# Reading a minibinder interface: mutations against a DUF327 protein

The target was a DUF327 family protein from Alteribacter, and the binder was a helical miniprotein of 87 residues.

Target sequence: MDMIKAAGKPHTEPRTIHIKARRSGTAFQDMLQKDQEKHSRDRFDAMLLKMEDQAGRLARSGTARDLQDYKNLVADFLKTAVAFTLKREESRSGHRSGAEKVHQLVRKTDKELAALTEEVLTDQKGLSVMRRTGVIKGLLVNVYT

Starting binder sequence: SLAAIAKIVNGPTSPEEVQESVDKAAEAIKKFSDAQKEILAIYLKWRKESLEIELEILKALGASPEDIELVKKEIEQVEELLKKAGS

In silico complex, binder last:
Amino acid sequence: MDMIKAAGKPHTEPRTIHIKARRSGTAFQDMLQKDQEKHSRDRFDAMLLKMEDQAGRLARSGTARDLQDYKNLVADFLKTAVAFTLKREESRSGHRSGAEKVHQLVRKTDKELAALTEEVLTDQKGLSVMRRTGVIKGLLVNVYT
Amino acid sequence: SLAAIAKIVNGPTSPEEVQESVDKAAEAIKKFSDAQKEILAIYLKWRKESLEIELEILKALGASPEDIELVKKEIEQVEELLKKAGS
């Protein structure tokens, strides 16, 4: 559900800047591609930092509020990762390996979040929560590295 | 427990079996404390979001209409359980 689009414009591939030499144009396109990849990595890194901070709060408190906030950060990460992966594969016609990988990521993350929820339900805190949230972080970091 | 409810929700594929599964889960939820219902609602909201993400991926993979409809039915089951959990 793409309800949070601020501008009405669709995502498009970066425009190719036509320069006289084919190699100049290729070098420029490579520079633009690397810049886009860095911005995406910085965004994912920032999201994981927020998630790690929230995991610490959840580990200390064990509250429903902190579980909800943690879950929301995980959901936001997964939505972003899926959109990023599907957009990238759209431009690479015929390649579906990334979509299959994020599908497995979503399923694995769901299992781990169910286990985390059960740990909070049984008043487990501290090391148990930190271990579970560490596993989740490990799964999520693989999407963009 | 939360795992028992998830197992009930994942079971049937026919309309009659779906309603029985929801009714059984609803009876289990009645035995939960208010605090347990709050945490269950958080899990069910996540389950719904996870299924919606999965649905988007399945559409991109070109999944069959039957597979897509099964996921939509799971979303409906989760929504019904959320109503029973008081959210």
């Amino acid at each position: 559900m793409d309800m949070i689009k601020a501008a009405g414009k669709p995502h498009t591939e970066p425009r190719t800047i036509h320069i006289k030499a084919r190699r100049s144009g290729t070098a420029f396109q490579d520079m633009l591609q690397k810049d886009q990849e860095k911005h995406s990595r910085d965004r994912f890194d920032a999201m994981l930092l927020k998630m790690e901070d929230q995991a610490g709060r959840l580990a200390r408190s064990g509250t429903a509020r902190d579980l909800q906030d943690y879950k929301n950060l995980v959901a936001d990460f997964l939505k972003t990762a899926v959109a990023f992966t599907l957009k990238r594969e759209e431009s690479r016609s015929g390649h579906r390996s990334g979509a299959e990988k994020v599908h497995q990521l979503v399923r694995k993350t769901d299992k781990e979040l169910a286990a985390l929820t059960e740990e909070v339900l049984t008043d487990q805190k501290g090391l148990s929560v930190m271990r579970r949230t560490g596993v989740i972080k490990g799964l999520l970091v693989n999407v963009y590295t | 427990s939360l795992a028992a409810i998830a197992k009930i929700v994942n079971g049937p594929t026919s309309p009659e079996e779906v309603q029985e599964s929801v009714d059984k889960a609803a009876e289990a939820i009645k035995k939960f404390s208010d605090a347990q219902k709050e945490i269950l609602a958080i899990y069910l909201k996540w389950r719904k979001e996870s299924l919606e993400i999965e649905l988007e991926i399945l559409k991109a993979l070109g999944a069959s209409p039957e597979d897509i409809e099964l996921v939509k039915k799971e979303i409906e089951q989760v929504e019904e359980l959320l109503k029973k959990a008081g959210s």

The site lay along the target's helices, with A64, L67 and L121 at one end, V74, L78 and L113 in the middle, and V82, L86 and V102 at the other end. Charged target residues, including K71, K79, R107 and D110, accompanied this nonpolar strip. The starting binder met it mainly through its third helix.

All structures and binding outcomes here were computed, and none was measured. Each mutant was made from the best design so far and compared with it.

## 1. E56W

E56, on the binder's third helix, only grazed the target's V82 and L86. According to the model, E56W likely enhanced binding, and the mutation was carried forward.

The tryptophan lay against target residues K79, V82, A83 and L86. Its broad ring probably covered nonpolar surface that a charged glutamate was poorly suited to bury.

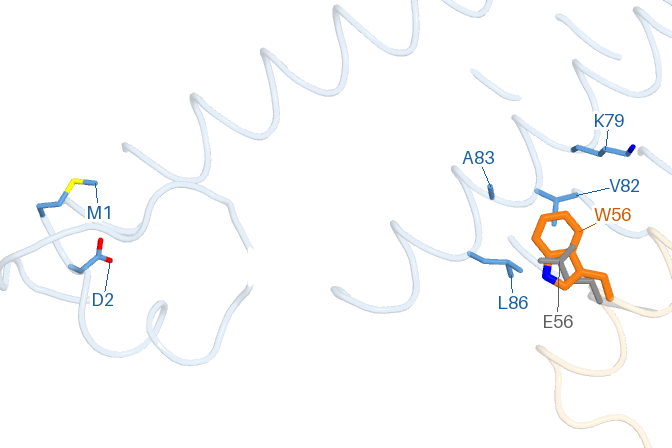
E56W, with the old side chain in gray, the new one in orange, and target residues including K79, V82, A83 and L86 in blue. These views use one predicted model apiece and draw its polar contacts as dashes; the description keeps to bonds found in a majority of the models.

## 2. S1H, E38Y, I39Y and I42Y

The binder's S1, in a loop, brushed target E118. On the third helix, E38 touched target A64, I39 touched A64 and L121, and I42 sat among A64, L67, Q68 and K71. The predictions suggested that these mutations together might render the binder far less potent, and they were dropped.

The model could not place this mutant reliably, so its contacts were unknown. Three bulky tyrosines close together may have crowded the interface, but no single mutation could be blamed.

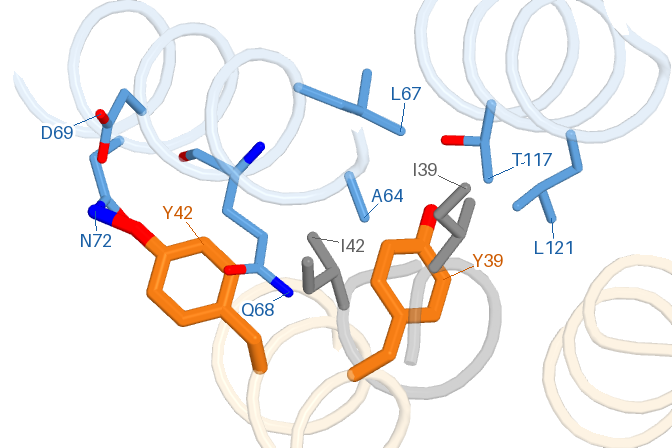
I42Y and I39Y, shown with target residues including A64, L67, Q68 and L121.

## 3. I39A

The binder's I39 rested between the target's A64 and L121. Predicted affinity after I39A was greatly reduced, so isoleucine stayed.

Alanine reached only L121. The binder's L2, E38 and I42 also lost contact with target T117, A64 and L67, respectively. A lone methyl group was probably too small to keep this end of the interface seated.

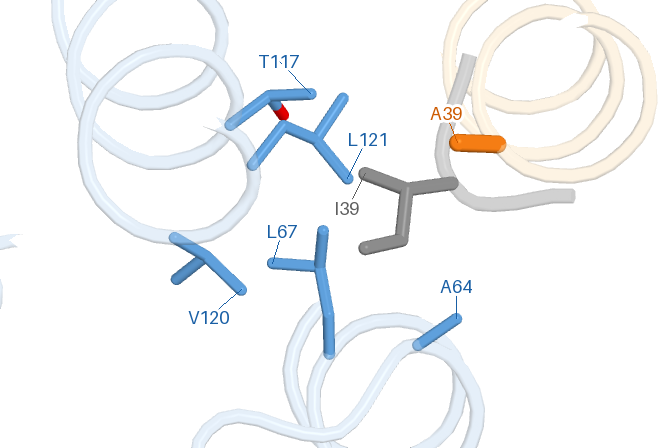
I39A beside the target's A64, L67, T117, V120 and L121.

## 4. I42M

One helical turn along, binder I42 contacted target A64, L67, Q68 and K71. Due to I42M, the modelled interaction was severely undermined, and the mutant was set aside.

Of those partners, methionine kept only Q68, and binder L2 parted from target T117. Both side chains are hydrophobic, but isoleucine branches next to the backbone while methionine is long and flexible, so shape was the likely difficulty.

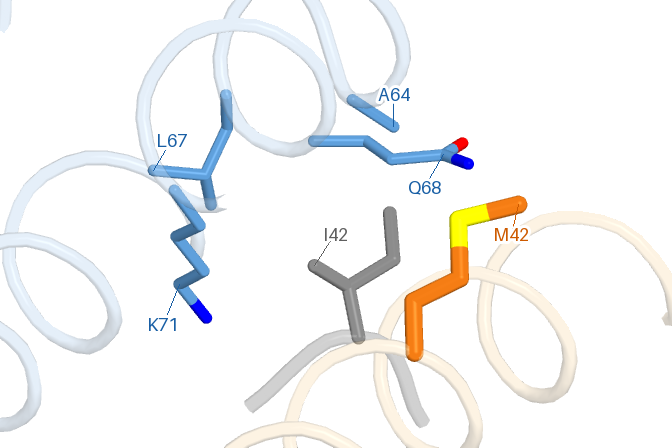
I42M with the target's A64, L67, Q68 and K71.

## 5. I42V

The same isoleucine, lying against target A64, L67, Q68 and K71, was next changed to valine. In summary, I42V was a predicted improvement, and it joined E56W in the best design so far.

Valine kept all those partners, while binder L40 gained contact with target L121 and binder E49 with target A75. Valine retains isoleucine's branching with one carbon fewer, which may have let the helix settle more snugly.

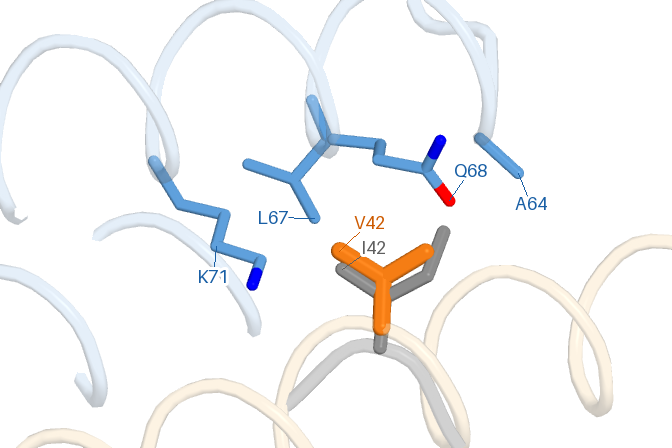
I42V among the target's A64, L67, Q68 and K71.

## 6. W46F

Binder W46 occupied the middle of the site, touching target K71, V74, A75, L78, T109, D110 and L113 and donating a hydrogen bond to D110. Once W46F was introduced, the predicted interaction persisted about unaltered, and the best design so far kept tryptophan.

Phenylalanine preserved those contacts except for T109 and the hydrogen bond. The binder's Y43 and S50 gained hydrogen bonds to D110, while its L40 and E49 lost some packing. A smaller aromatic ring apparently sufficed, perhaps because neighbors could satisfy the aspartate.

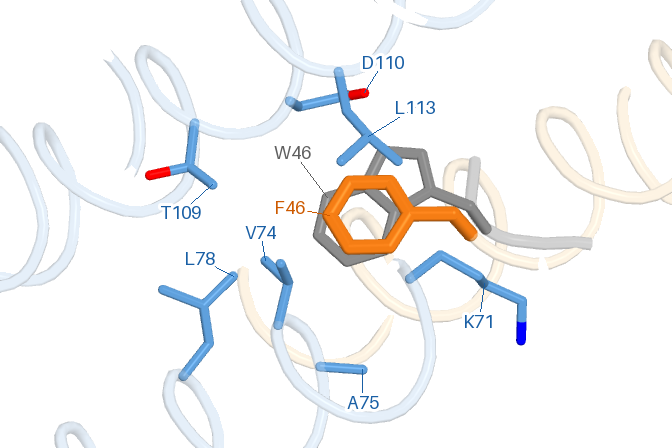
W46F surrounded by target residues including K71, L78, D110 and L113.

## 7. I57Y

Late in the third helix, binder I57 nestled against target V82, V102 and H103. From what the model said, I57Y likely diminished binding by a large margin, and it was not kept.

Tyrosine reached target L86 and A99, hydrogen bonding to the A99 backbone, but left H103. Among other changes, binder I53 lost target V106 and binder W56 lost target K79. The larger ring probably disturbed its neighbors' fit by more than the new bond could repay.

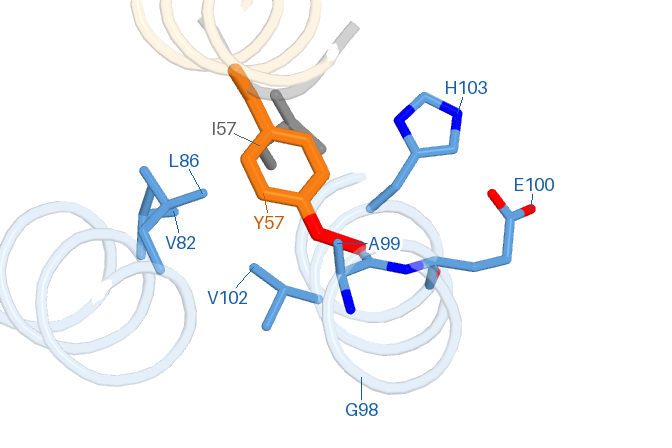
I57Y near target residues including V82, L86, A99, V102 and H103.

## 8. I5L

I5, on the binder's first helix, had no lasting contact with the target. The model indicated that I5L might leave the binder about equally potent, and it was not adopted.

Leucine found no regular partner either. Exchanging similar side chains outside the contact surface probably gave the target little to distinguish.

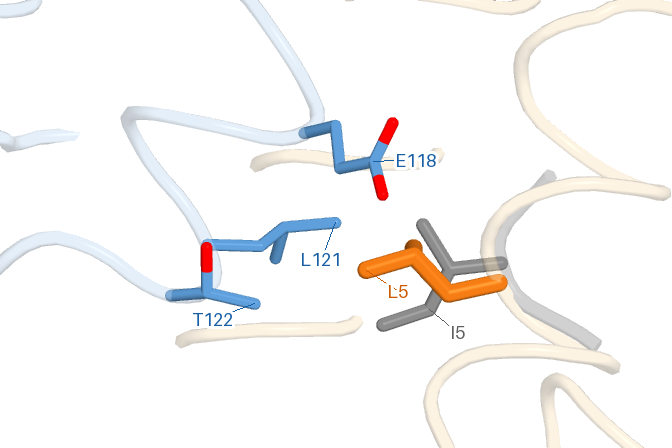
I5L, shown with the target's E118, L121 and T122.

## 9. I53Q

On the third helix, binder I53 leaned on target K79 and V106. Computed affinity after I53Q fell sharply, and the mutation was discarded.

Glutamine kept K79 but lost V106, and the binder's L40 and E49 also lost packing contacts. An amide is costly to bury without hydrogen bond partners, so it probably suited the surface around V106 less well than a hydrocarbon did.

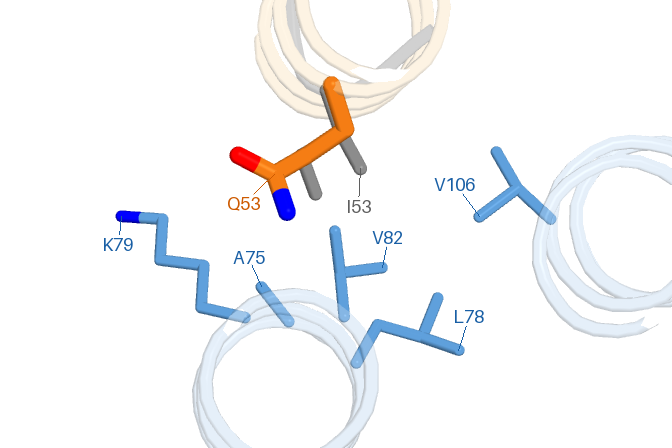
I53Q with the target's A75, L78, K79, V82 and V106.

## 10. I5H

Binder I5, which lacked a consistent target partner, was changed to histidine. With I5H, the predicted interaction was essentially undisturbed, and the best design so far stood.

Histidine just skimmed target A114. So marginal a contact was probably too slight for the added polarity to matter.

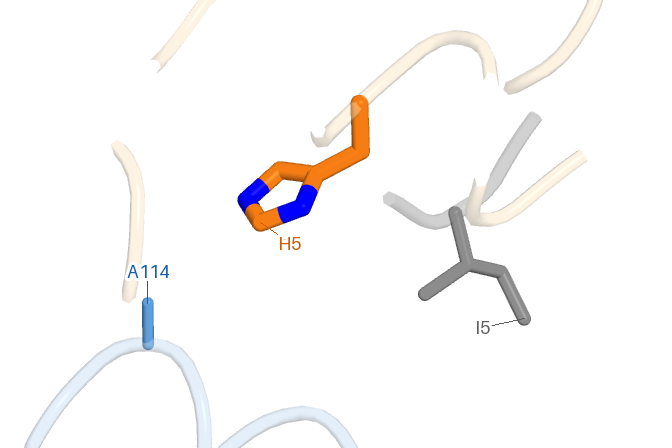
I5H near the target's A114, with the old binder overlaid on the new pose.

## 11. I57M

This mutation replaced binder I57, the neighbor of target V82, V102 and H103. Overall, I57M was a predicted setback, and isoleucine remained.

Methionine kept these partners and added target A99. However, the binder's V42, W46 and L58 lost contact with target K71, T109 and H103, respectively. As with tyrosine, accommodating a longer side chain may have shifted the helix at a cost elsewhere.

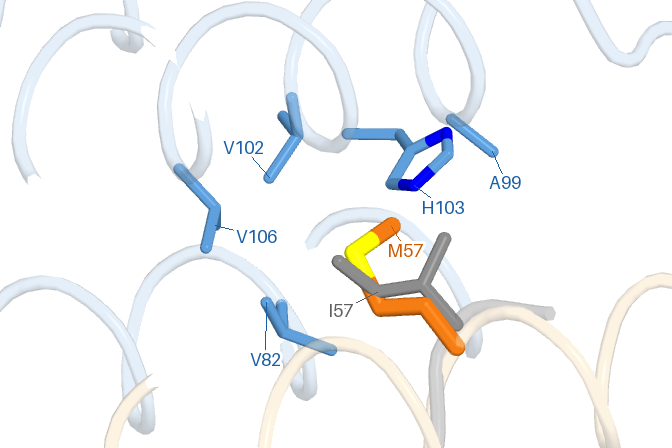
I57M beside the target's V82, A99, V102, H103 and V106.

## 12. I5V, I39L, I57V and L58W

Binder I5 had no regular contact, whereas I39 touched target A64, V120 and L121. Binder I57 met target V82, V102 and H103, and binder L58 also met H103. Once these mutations were introduced, the modelled interaction weakened greatly, and none was kept.

V5 stayed out of contact, L39 lost V120, V57 lost V102, and W58 added a hydrogen bond to H103. The binder's Q36 and L40 also left target L121. Looser packing at both ends of the site was a plausible cause, though the individual effects could not be separated.

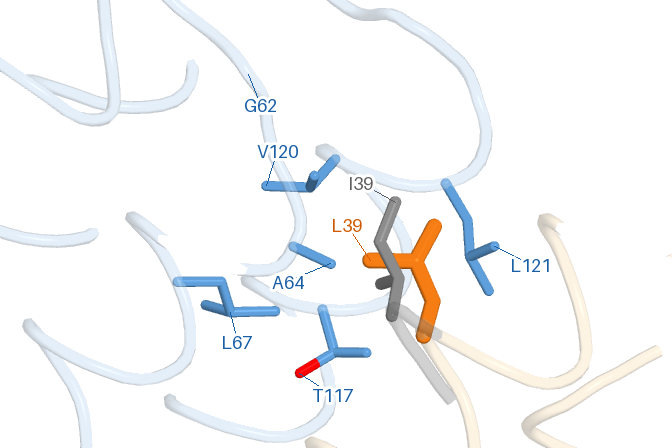
I39L with target residues including A64, L67, V120 and L121.

## 13. W46L

Binder W46 spanned target K71, V74, A75 and L78 on one side and T109, D110 and L113 on the other. By the model's account, W46L likely diminished binding severely, and it was rejected.

Leucine held only K71 and L113, and binder V42 lost target A64 and K71. Since phenylalanine had been tolerated without a hydrogen bond of its own, the missing feature was probably the broad, flat ring.

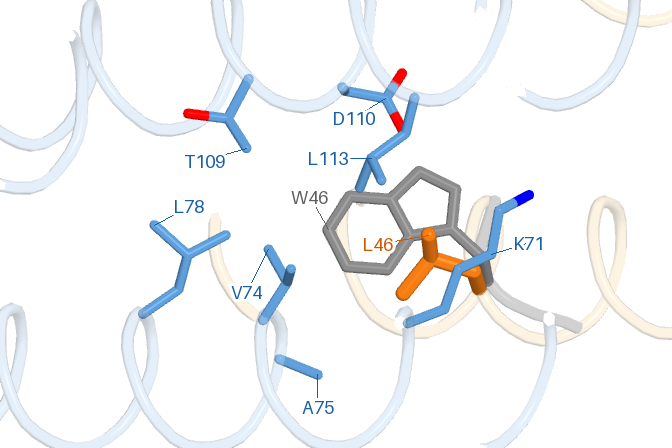
W46L amid target residues including K71, V74, L78, D110 and L113.

## 14. V9I, W46L, W56E and L61I

V9, on the binder's first helix, had no stable target contact. Binder W46 filled the middle of the site, and W56 covered target K79, V82, A83 and L86. Binder L61 touched target R96, A99 and E100, with a backbone hydrogen bond to R96. This combination was predicted to render the binder far less potent and was dropped.

I9 reached target A114, but L46 kept only K71, E56 held no lasting contact, and I61 merely brushed its former partners. Removing both rings probably explained much of the loss, since W46L had been unfavorable alone and W56E reversed an earlier gain.

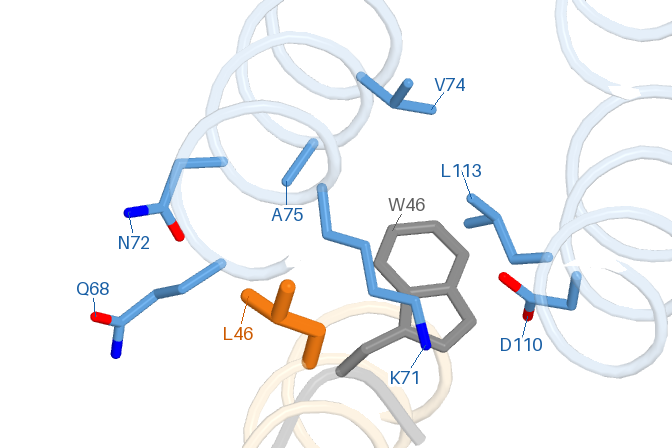
W46L in the combined mutant, with target residues including K71, V74, D110 and L113.

## 15. V9I

Binder V9, without a persistent target partner, was now mutated alone. Predicted affinity after V9I was roughly unchanged, and valine stayed.

This time isoleucine made no lasting contact. That suggested the previous mutant's A114 contact had depended on the accompanying mutations, and that V9I had contributed little to its decline.

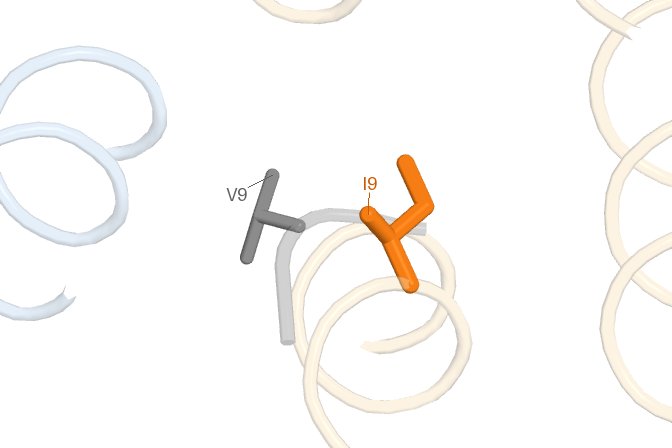
V9I, with the old binder overlaid on the new pose and no target residue near enough to draw.

## 16. W46F, I53L, L61Q and E74K

Binder W46 sat centrally, hydrogen bonded to target D110. Binder I53 touched target K79 and V106, and binder L61 met target R96, A99 and E100. E74, on the binder's fourth helix, had no regular contact. Due to these mutations, the predicted interaction was reinforced, and all were carried forward.

F46 preserved the ring's packing, while binder Y43 gained a hydrogen bond to D110. L53 added target L78 and V82, Q61 kept only A99, and K74 remained out of contact. The binder's L40, V42 and E49 lost some packing. Leucine's wider nonpolar coverage may have helped, but only W46F had been tried alone, with little effect, so no single mutation could take the credit.

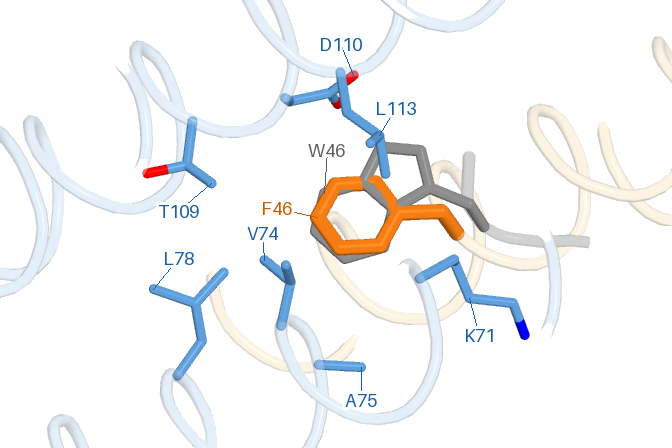
W46F in the combined mutant, with target residues including K71, L78, T109, D110 and L113.

## 17. V42H

Binder V42 now rested against target L67, Q68 and K71. In summary, V42H was a large predicted setback, and valine was retained.

Histidine touched only Q68, and the binder's L2, Q36 and E38 lost target A114, L121 and A64, respectively. Like methionine, the polar ring probably could not fit where a compact, branched side chain had.

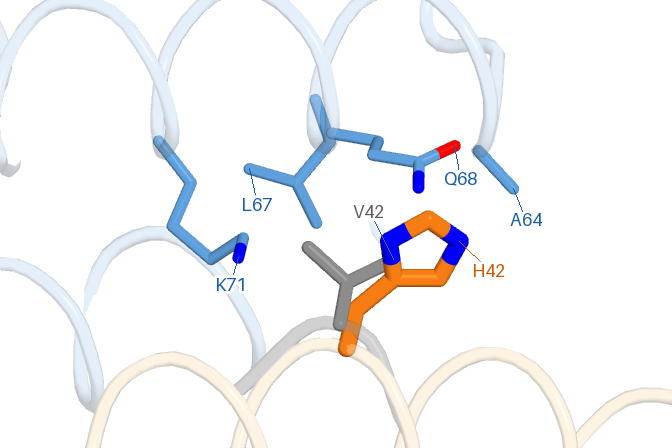
V42H beside the target's A64, L67, Q68 and K71.

## The final design and what the predictions favored

The best design overall was mutant 16, carrying I42V, W46F, I53L, E56W, L61Q and E74K. It was predicted to bind far better than the starting design, with a confidently modelled interface.

Final binder sequence: SLAAIAKIVNGPTSPEEVQESVDKAAEAIKKFSDAQKEILAVYLKFRKESLELELWILKAQGASPEDIELVKKKIEQVEELLKKAGS

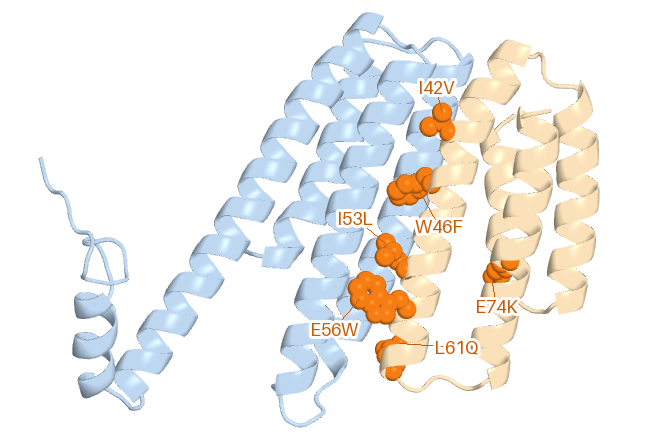
The final complex, with the target in pale blue, the binder in pale orange, and side chains that differ from the start as orange spheres.

The predictions favored a nonpolar face on the binder's third helix, carried by positions 39, 42, 46, 53, 56 and 57. They preferred isoleucine at 39, bridging target A64 and L121, and a compact branched residue at 42, with valine the best tried. Position 46 called for an aromatic ring, either phenylalanine or tryptophan, and 53 for an aliphatic residue such as leucine or isoleucine. Tryptophan at 56 and isoleucine at 57 suited the surface around target V82.

Polar contacts flanked this face, although no mutation tested these residues directly. Binder Y43 and S50 hydrogen bonded to target D110, and binder R47, E49 and E54 formed salt bridges with target D110, K71 and R107, respectively. Single mutations at binder positions 5 and 9 made little predicted difference.

The predictions argued against alanine at 39, methionine or histidine at 42, leucine at 46, glutamine at 53, and longer side chains at 57. They favored side chains whose shape matched their own patch of the target while leaving the rest of the helix well seated.